Scientist: The target is UPF0738 protein F4V44_06125 from Bacillaceae, and the binder is an 89-residue minibinder.

Target sequence: MTKRLTVTDVIIIPDKEVQFKLDSQDSLNDLKPSGQMLVDSEGLSFIYLLENEEAYTYISVPDTVWSSLKEVISNSLAVVVINGGERLLLPQFQEELEYLIDNIKGNSNYGEKMMNKVEAVFG

Starting binder: MSKETKKFLEDLEALAEMIEIILGNKKDKEEAEKKLEKLYKEFEKDKEKLKSIKDPKEAEKFAKEVMKEQIEYFLPEEDAKKIYKQFLK

Predicted starting complex, target first:
């Protein structure tokens, strides 16, 4: 069963990075970022994939924090997870986010709720 | 069961979960639900078959064939390309 960790807070460090805080104290030391994201329309979230040699973990980025992601796009900020003193860079985050946003805008196949929320936040 | 086979079983499980998420993105919920039922029936059969294979090379071949078939059957082309890269590099 794939583990899910949810972003609960976002801290913006101007001109440097965006920091994700998680709902868990689980260690990230053996996890590698995949550089890939998925859309979860039912959960109104974007999912960033992590893996190690044995299992997969999802970082869920819910709509409650999406307004903070505009700073990632506007200023090309790196995205990092800060959890329990650990720091994990999420490569390709901006590129994947922009790709998913472009796919959702004007596309009712993702459901009206998801499409409308993405359009409202990211224009 | 070998470490290789355990990893392939985790790969099959993760793929099934990712397909479920992607099918949940579809407007036609009845069609998505039918596909999901088929997906998990196939997953259980494939999982049991994979466990029965003793040769690690044969297990790898079987697992990759199954994942390719599920990706191609269940996912639209653009999602398939992304998931293919994740599991079948």
């Amino acid at each position: 069963m794939t583990k899910r960790l949810t972003v609960t807070d976002v801290i913006i460090i101007p001109d440097k990075e965006v920091q994700f805080k998680l709902d868990s104290q689980d260690s990230l030391n053996d996890l590698k970022p995949s550089g890939q994201m998925l859309v979860d329309s039912e959960g109104l979230s974007f999912i960033y994939l992590l893996e190690n040699e044995e299992a997969y973990t999802y970082i869920s980025v819910p709509d409650t924090v999406w307004s903070s992601l505009k700073e990632v796009i506007s200023n090309s900020l790196a995205v990092v997870v800060i959890n329990g003193g650990e720091r994990l860079l999420l490569p390709q985050f901006q590129e994947e986010l922009e790709y998913l946003i472009d796919n959702i805008k004007g596309n009712s196949n993702y459901g009206e709720k998801m499409m409308n929320k993405v359009e409202a936040v990211f224009g | 069961m070998s470490k290789e086979t355990k990893k392939f079983l985790e790969d099959l499980e993760a793929l099934a979960e990712m397909i479920e998420i992607i099918l949940g993105n579809k407007k036609d919920k009845e069609e998505a639900e039918k596909k999901l039922e088929k997906l998990y029936k196939e997953f259980e059969k494939d999982k049991e078959k994979l466990k029965s294979i003793k040769d690690p090379k044969e297990a790898e071949k079987f697992a990759k064939e199954v994942m390719k078939e599920q990706i191609e059957y269940f996912l639209p082309e653009e999602d398939a390309k992304k998931i293919y890269k994740q599991f079948l590099k």

Where does the binder sit?

Colleague: Its helices 1 and 4 lie against target strands carrying Leu38, Leu49, Tyr56 and Tyr58, and the site extends to helices bearing Glu42, Glu96 and Asn109. Every structure and every shift in binding here is computed, not measured.

Scientist: Does G24K improve binding, or is it a liability?

Colleague: It's predicted to be a severe liability. Gly24, in binder helix 1, only grazes the target's Glu42, and the lysine variant has no reliable placement, so contacts can't explain the drop. The starting binder remains the parent sequence.

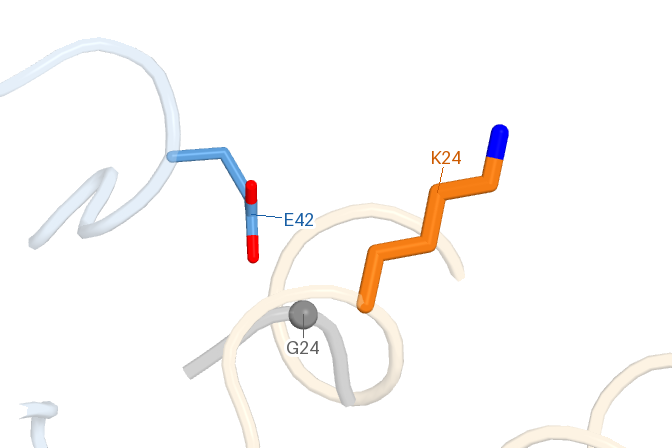
G24K laid onto the parent's pose near target Glu42, with the old side chain gray, the new one orange and target residues blue. Each close-up shows one of several predicted models, with close polar atoms joined by dashes; the text goes by what most predictions agree on, which may be fewer bonds.

Scientist: Is the E10K variant an upgrade or a downgrade?

Colleague: A predicted upgrade. Glu10 in helix 1 hardly reaches target Glu54 and Tyr56. Lysine forms a salt bridge with the target's Glu51, hydrogen-bonds to its Asn52 backbone and rests against Glu54, Ala55 and Tyr56. A positive charge probably suits this acidic patch, although binder Lys7 loses contacts and binder Asp11 ends up near the like-charged Glu51. E10K is carried forward.

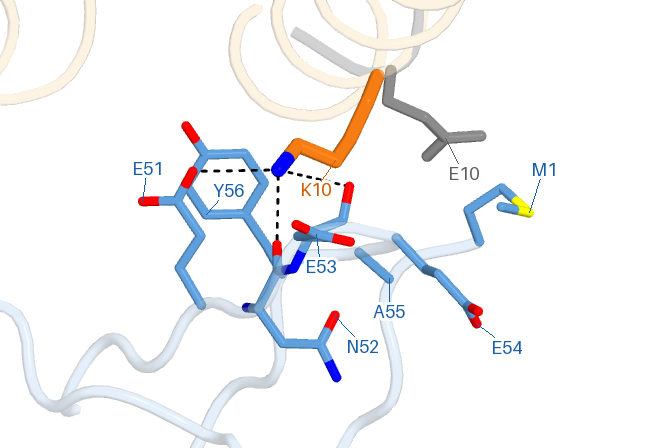
E10K with target Glu51, Asn52, Glu54, Ala55 and Tyr56.

Scientist: Could G24K weaken the interaction in this new parent sequence?

Colleague: Unlikely; predicted binding stays similar. Lysine leans on target Glu42, which glycine only skims, and binder Gln86 gains a hydrogen bond to target Gln36, without a net benefit. Gly24 stays.

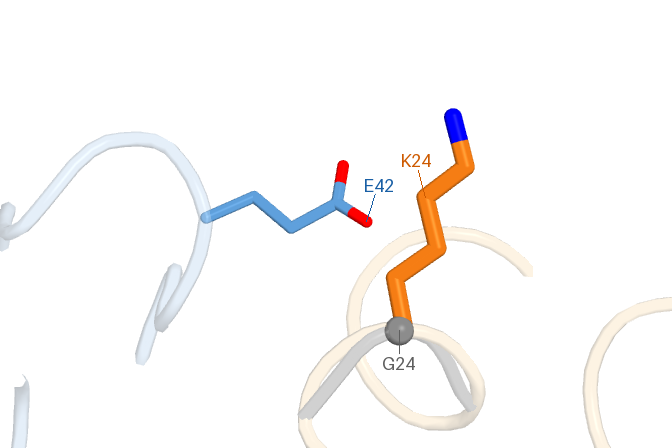
G24K beside target Glu42.

Scientist: How would I83L change the interaction?

Colleague: It's expected to strengthen it. Isoleucine and leucine at this helix 4 position both make only marginal contact with target Leu38, so the contacts don't explain the gain. The parent sequence becomes E10K/I83L.

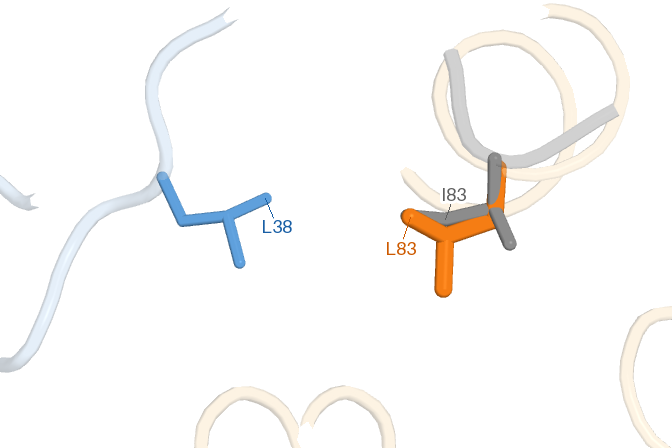
I83L beside target Leu38.

Scientist: Describe how the I21D variant binds compared with the parent sequence.

Colleague: Far more weakly, by prediction. Ile21 in helix 1 sits against target Asp40 and Tyr58, whereas the variant finds no dependable pose. Aspartate probably sacrifices nonpolar packing while putting a negative charge beside Asp40. Ile21 stays.

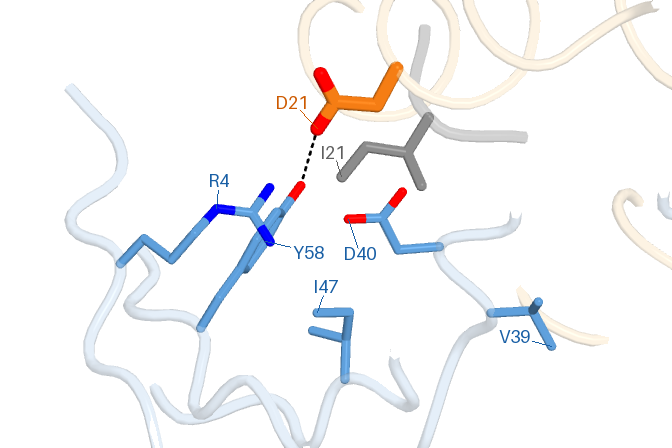
I21D with target Arg4, Asp40, Ile47 and Tyr58.

Scientist: Does A14L help binding, or hurt it?

Colleague: It's predicted to hurt badly. Ala14 in helix 1 lies against target Tyr56, and with leucine no convincing complex emerges. The space likely fits a methyl group and little more, so alanine is kept.

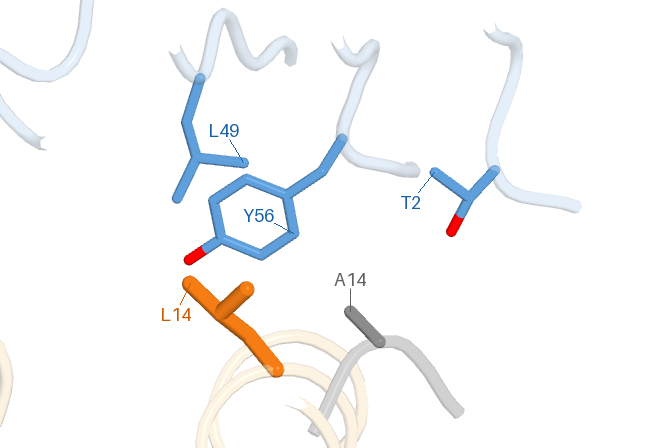
A14L with target Thr2, Leu49 and Tyr56.

Scientist: For binding, is E78Y a step up or down?

Colleague: A step down, as modelled. Glu78 in helix 4 hydrogen-bonds to target Tyr99 and Asn103, while tyrosine simply rests on Tyr99. The bulky ring may suit this polar spot less well, and the change is dropped.

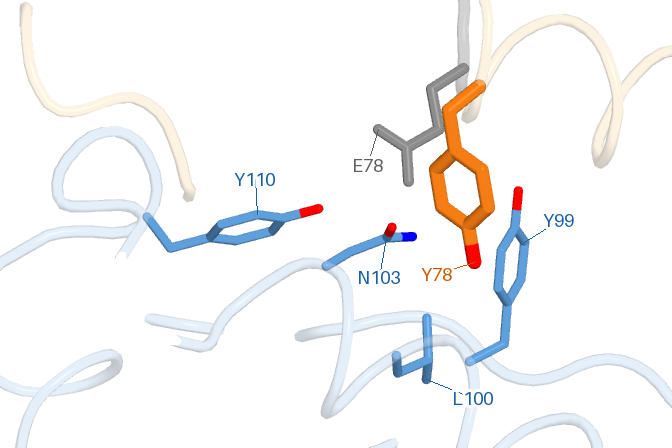
E78Y with target Tyr99, Leu100, Asn103 and Tyr110.

Scientist: Could F87Y weaken the interaction?

Colleague: Yes, a large loss is predicted. Phe87 in helix 4 presses against target Tyr56, and the variant can't be placed with confidence. Tyrosine adds only a hydroxyl, which may lack room or a hydrogen-bond partner. Phe87 stays.

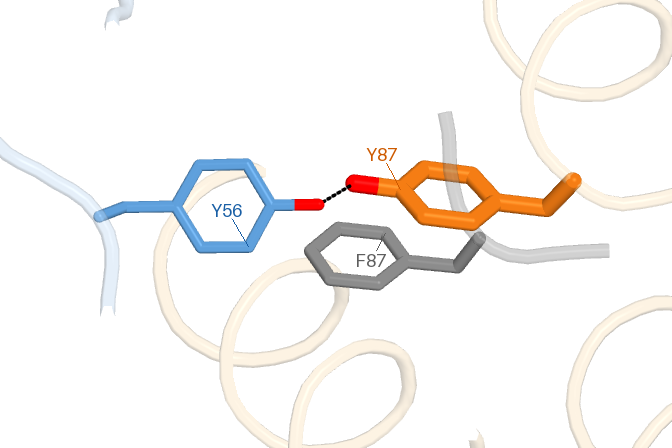
F87Y beside target Tyr56.

Scientist: How would G24K affect binding on top of E10K/I83L?

Colleague: Here it's predicted to strengthen it. Lysine again turns a glancing contact with target Glu42 into packing. Binder Asn25 gains contact with target Tyr110, while binder Glu78 loses both hydrogen bonds, so those seem dispensable. The contacts don't settle why G24K fares differently in each background. The parent sequence is now E10K/G24K/I83L.

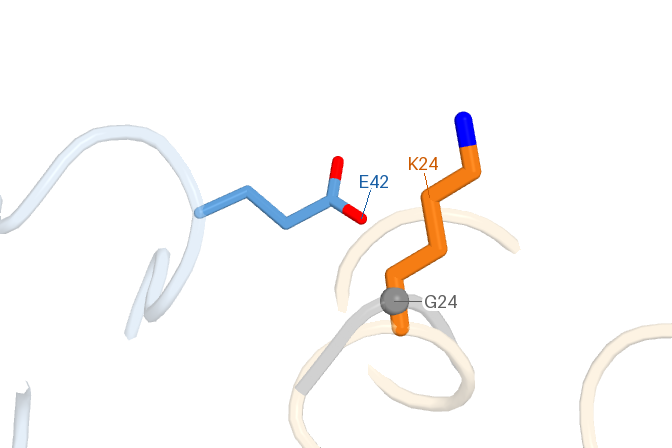
G24K next to target Glu42.

Scientist: How does the K27S variant compare with that parent sequence?

Colleague: It's expected to bind more weakly. Lys27, in a binder loop, lies along target Asn109, and their backbones share a hydrogen bond. Serine merely brushes target Ser108 and Asn109. The long side chain may hold the loop in position for that bond, and it is retained.

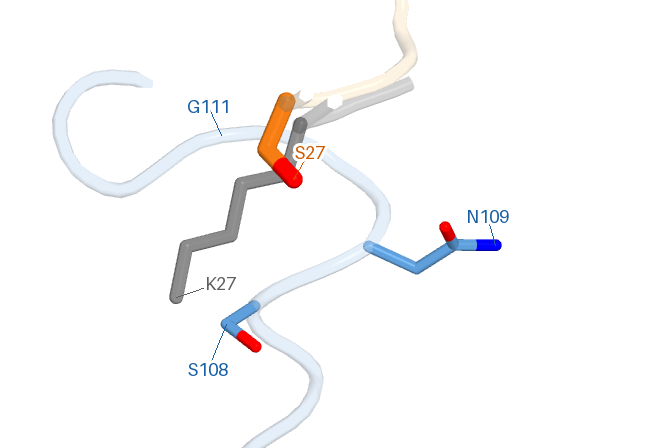
K27S with target Ser108, Asn109 and Gly111.

Scientist: Is K29N an improvement or a liability?

Colleague: A predicted liability. Lys29 in helix 2 scarcely meets target Glu42 in the parent sequence, and asparagine makes no lasting contact. Lost charge attraction is plausible, since the pair forms a salt bridge in the starting design. Lys29 stays.

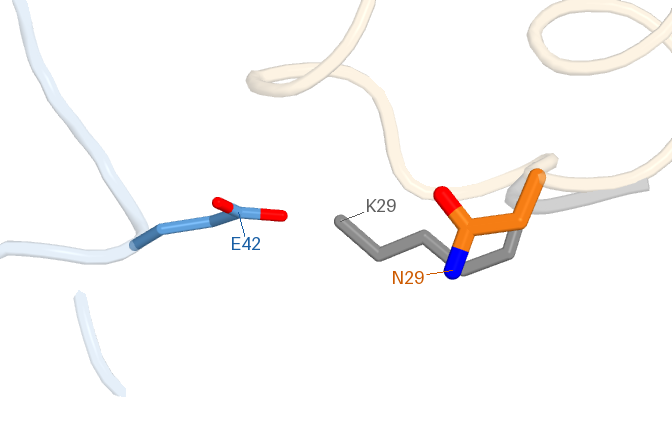
K29N with target Glu42.

Scientist: Is the K27N variant an upgrade or a downgrade?

Colleague: A steep computed downgrade. Asparagine hydrogen-bonds to the target's Ser108 backbone, but gives up lysine's packing and backbone bond with Asn109. As with serine, losing that hold probably matters, though it doesn't explain why asparagine fares so poorly. The loop keeps Lys27.

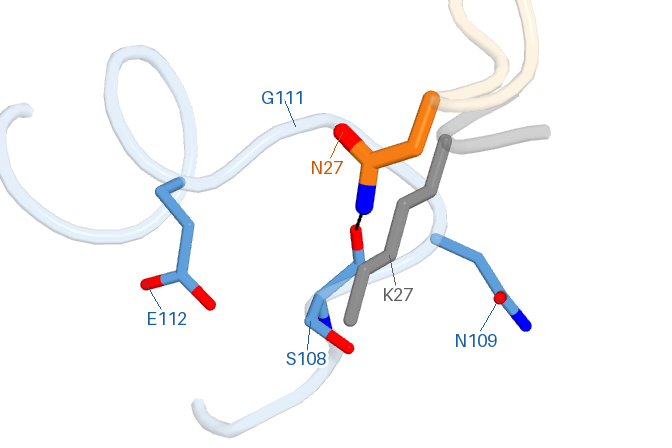
K27N with target Ser108, Asn109, Gly111 and Glu112.

Scientist: Could M18Q loosen the binder's hold?

Colleague: Yes, weaker binding is predicted. Met18 in helix 1 nestles among target Leu38, Leu49, Tyr56 and Tyr58, and glutamine keeps only Leu38. Its polar amide likely suits this hydrophobic patch poorly, and a new hydrogen bond from binder Gln86 to Tyr56 doesn't compensate. Met18 stays.

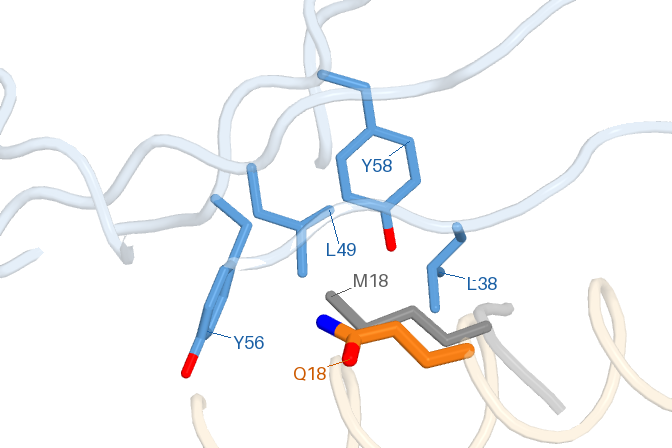
M18Q with target Leu38, Leu49, Tyr56 and Tyr58.

Scientist: What would K26R do to the interaction?

Colleague: Little, by prediction. Loop residue Lys26 grazes target Asn109, whereas arginine lies against target Tyr110. Gains elsewhere, including a salt bridge from binder Lys24 to target Glu42, may be offset by binder Asn25 losing its bonds to the target backbone at Val39 and Ser41. The change isn't kept.

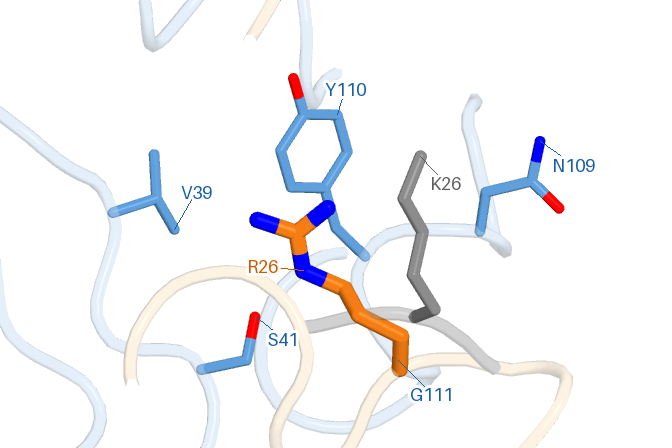
K26R with target Val39, Ser41, Asn109 and Tyr110.

Scientist: Describe the K24N variant's binding relative to the parent sequence.

Colleague: It's modelled as about equal. Asparagine rests against target Glu42 as lysine does, suggesting that a positive charge isn't required here. Lys24 stays.

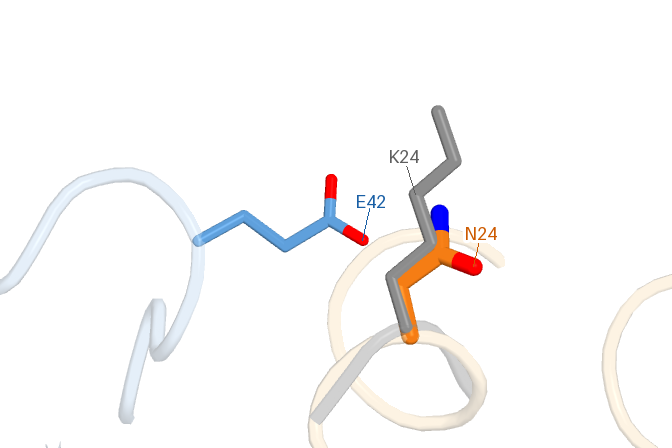
K24N beside target Glu42.

Scientist: Does K7R improve binding or impair it?

Colleague: Neither; it's predicted to be neutral. Lys7 in helix 1 just reaches target Glu51, and arginine just reaches target Glu53. Both are positive and only loosely engaged, and the parent sequence stands.

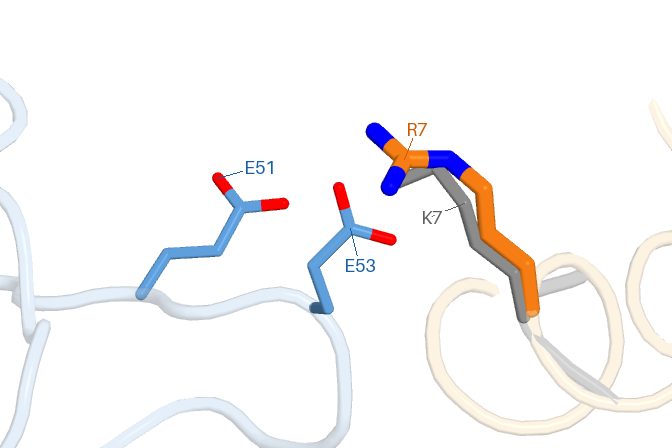
K7R with target Glu51 and Glu53.

Scientist: Is K24R an upgrade or a downgrade?

Colleague: A sideways move in predicted binding. Arginine preserves both lysine's charge and its contact with target Glu42, apparently adding nothing. Lysine is retained.

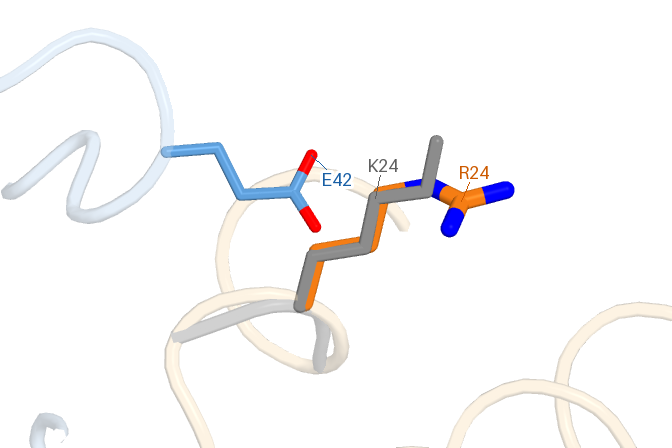
K24R beside target Glu42.

Scientist: Could K82R weaken the interaction?

Colleague: Yes, it's expected to. Arginine keeps what Lys82 has from helix 4: hydrogen bonds with target Gln36 and the Met37 backbone, a salt bridge with Glu96 and packing against Tyr99. Those contacts can't explain the loss, though binder Asn25 slipping off target Tyr110 may contribute. Lys82 stays.

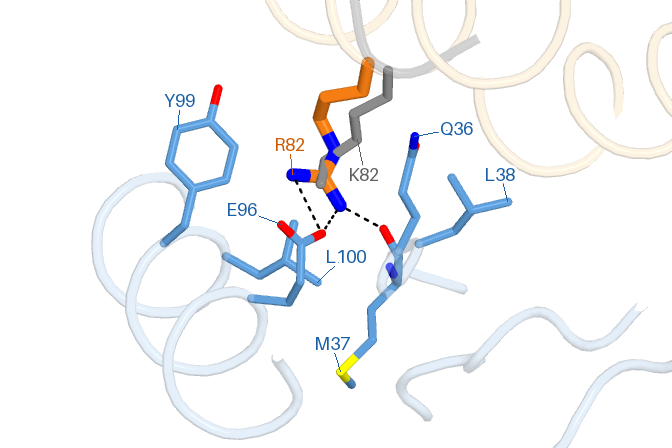
K82R with target Gln36, Met37, Glu96 and Tyr99.

Scientist: Which variant is best overall?

Colleague: E10K/G24K/I83L, which has a confidently modelled interface and is predicted to bind far better than the starting design.

Final sequence: MSKETKKFLKDLEALAEMIEIILKNKKDKEEAEKKLEKLYKEFEKDKEKLKSIKDPKEAEKFAKEVMKEQIEYFLPEEDAKKLYKQFLK

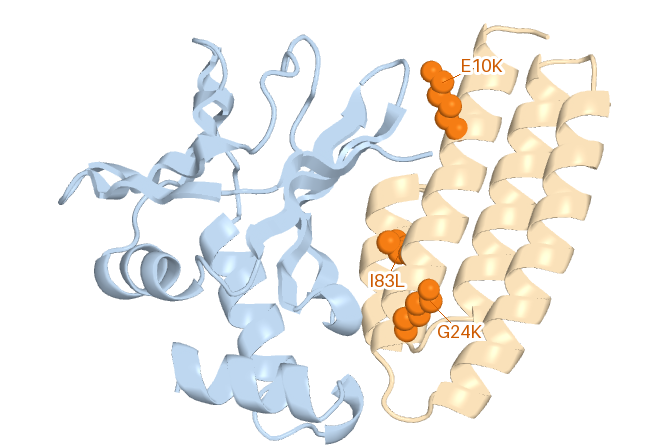
The whole final complex, target pale blue and binder pale orange, with the E10K/G24K/I83L side chains as orange spheres.

Scientist: What does this target want from a binder?

Colleague: The predictions favor a closely fitted nonpolar core: a small Ala14 and an unsubstituted Phe87 ring against target Tyr56, with Met18 and Ile21 covering the strands around target Leu38 and Tyr58. Leucine is preferred to isoleucine at binder position 83.

Around that core, they favor binder lysines: Lys10 by the target's acidic stretch from Glu51 to Glu54, Lys27 on its Asn109, Lys29 near its Glu42 and Lys82 at its Glu96. Binder Glu17 and Asn25 add hydrogen bonds to the target backbone, though no variant tests them. Position 24 accepts lysine, arginine or asparagine in the final background, but the effect of replacing glycine there depends on the rest of the sequence.

They disfavor aspartate at binder position 21, glutamine at 18, leucine's bulk at 14, tyrosine at 78 or 87, short polar side chains at 27 or 29, and even the conservative arginine at 82.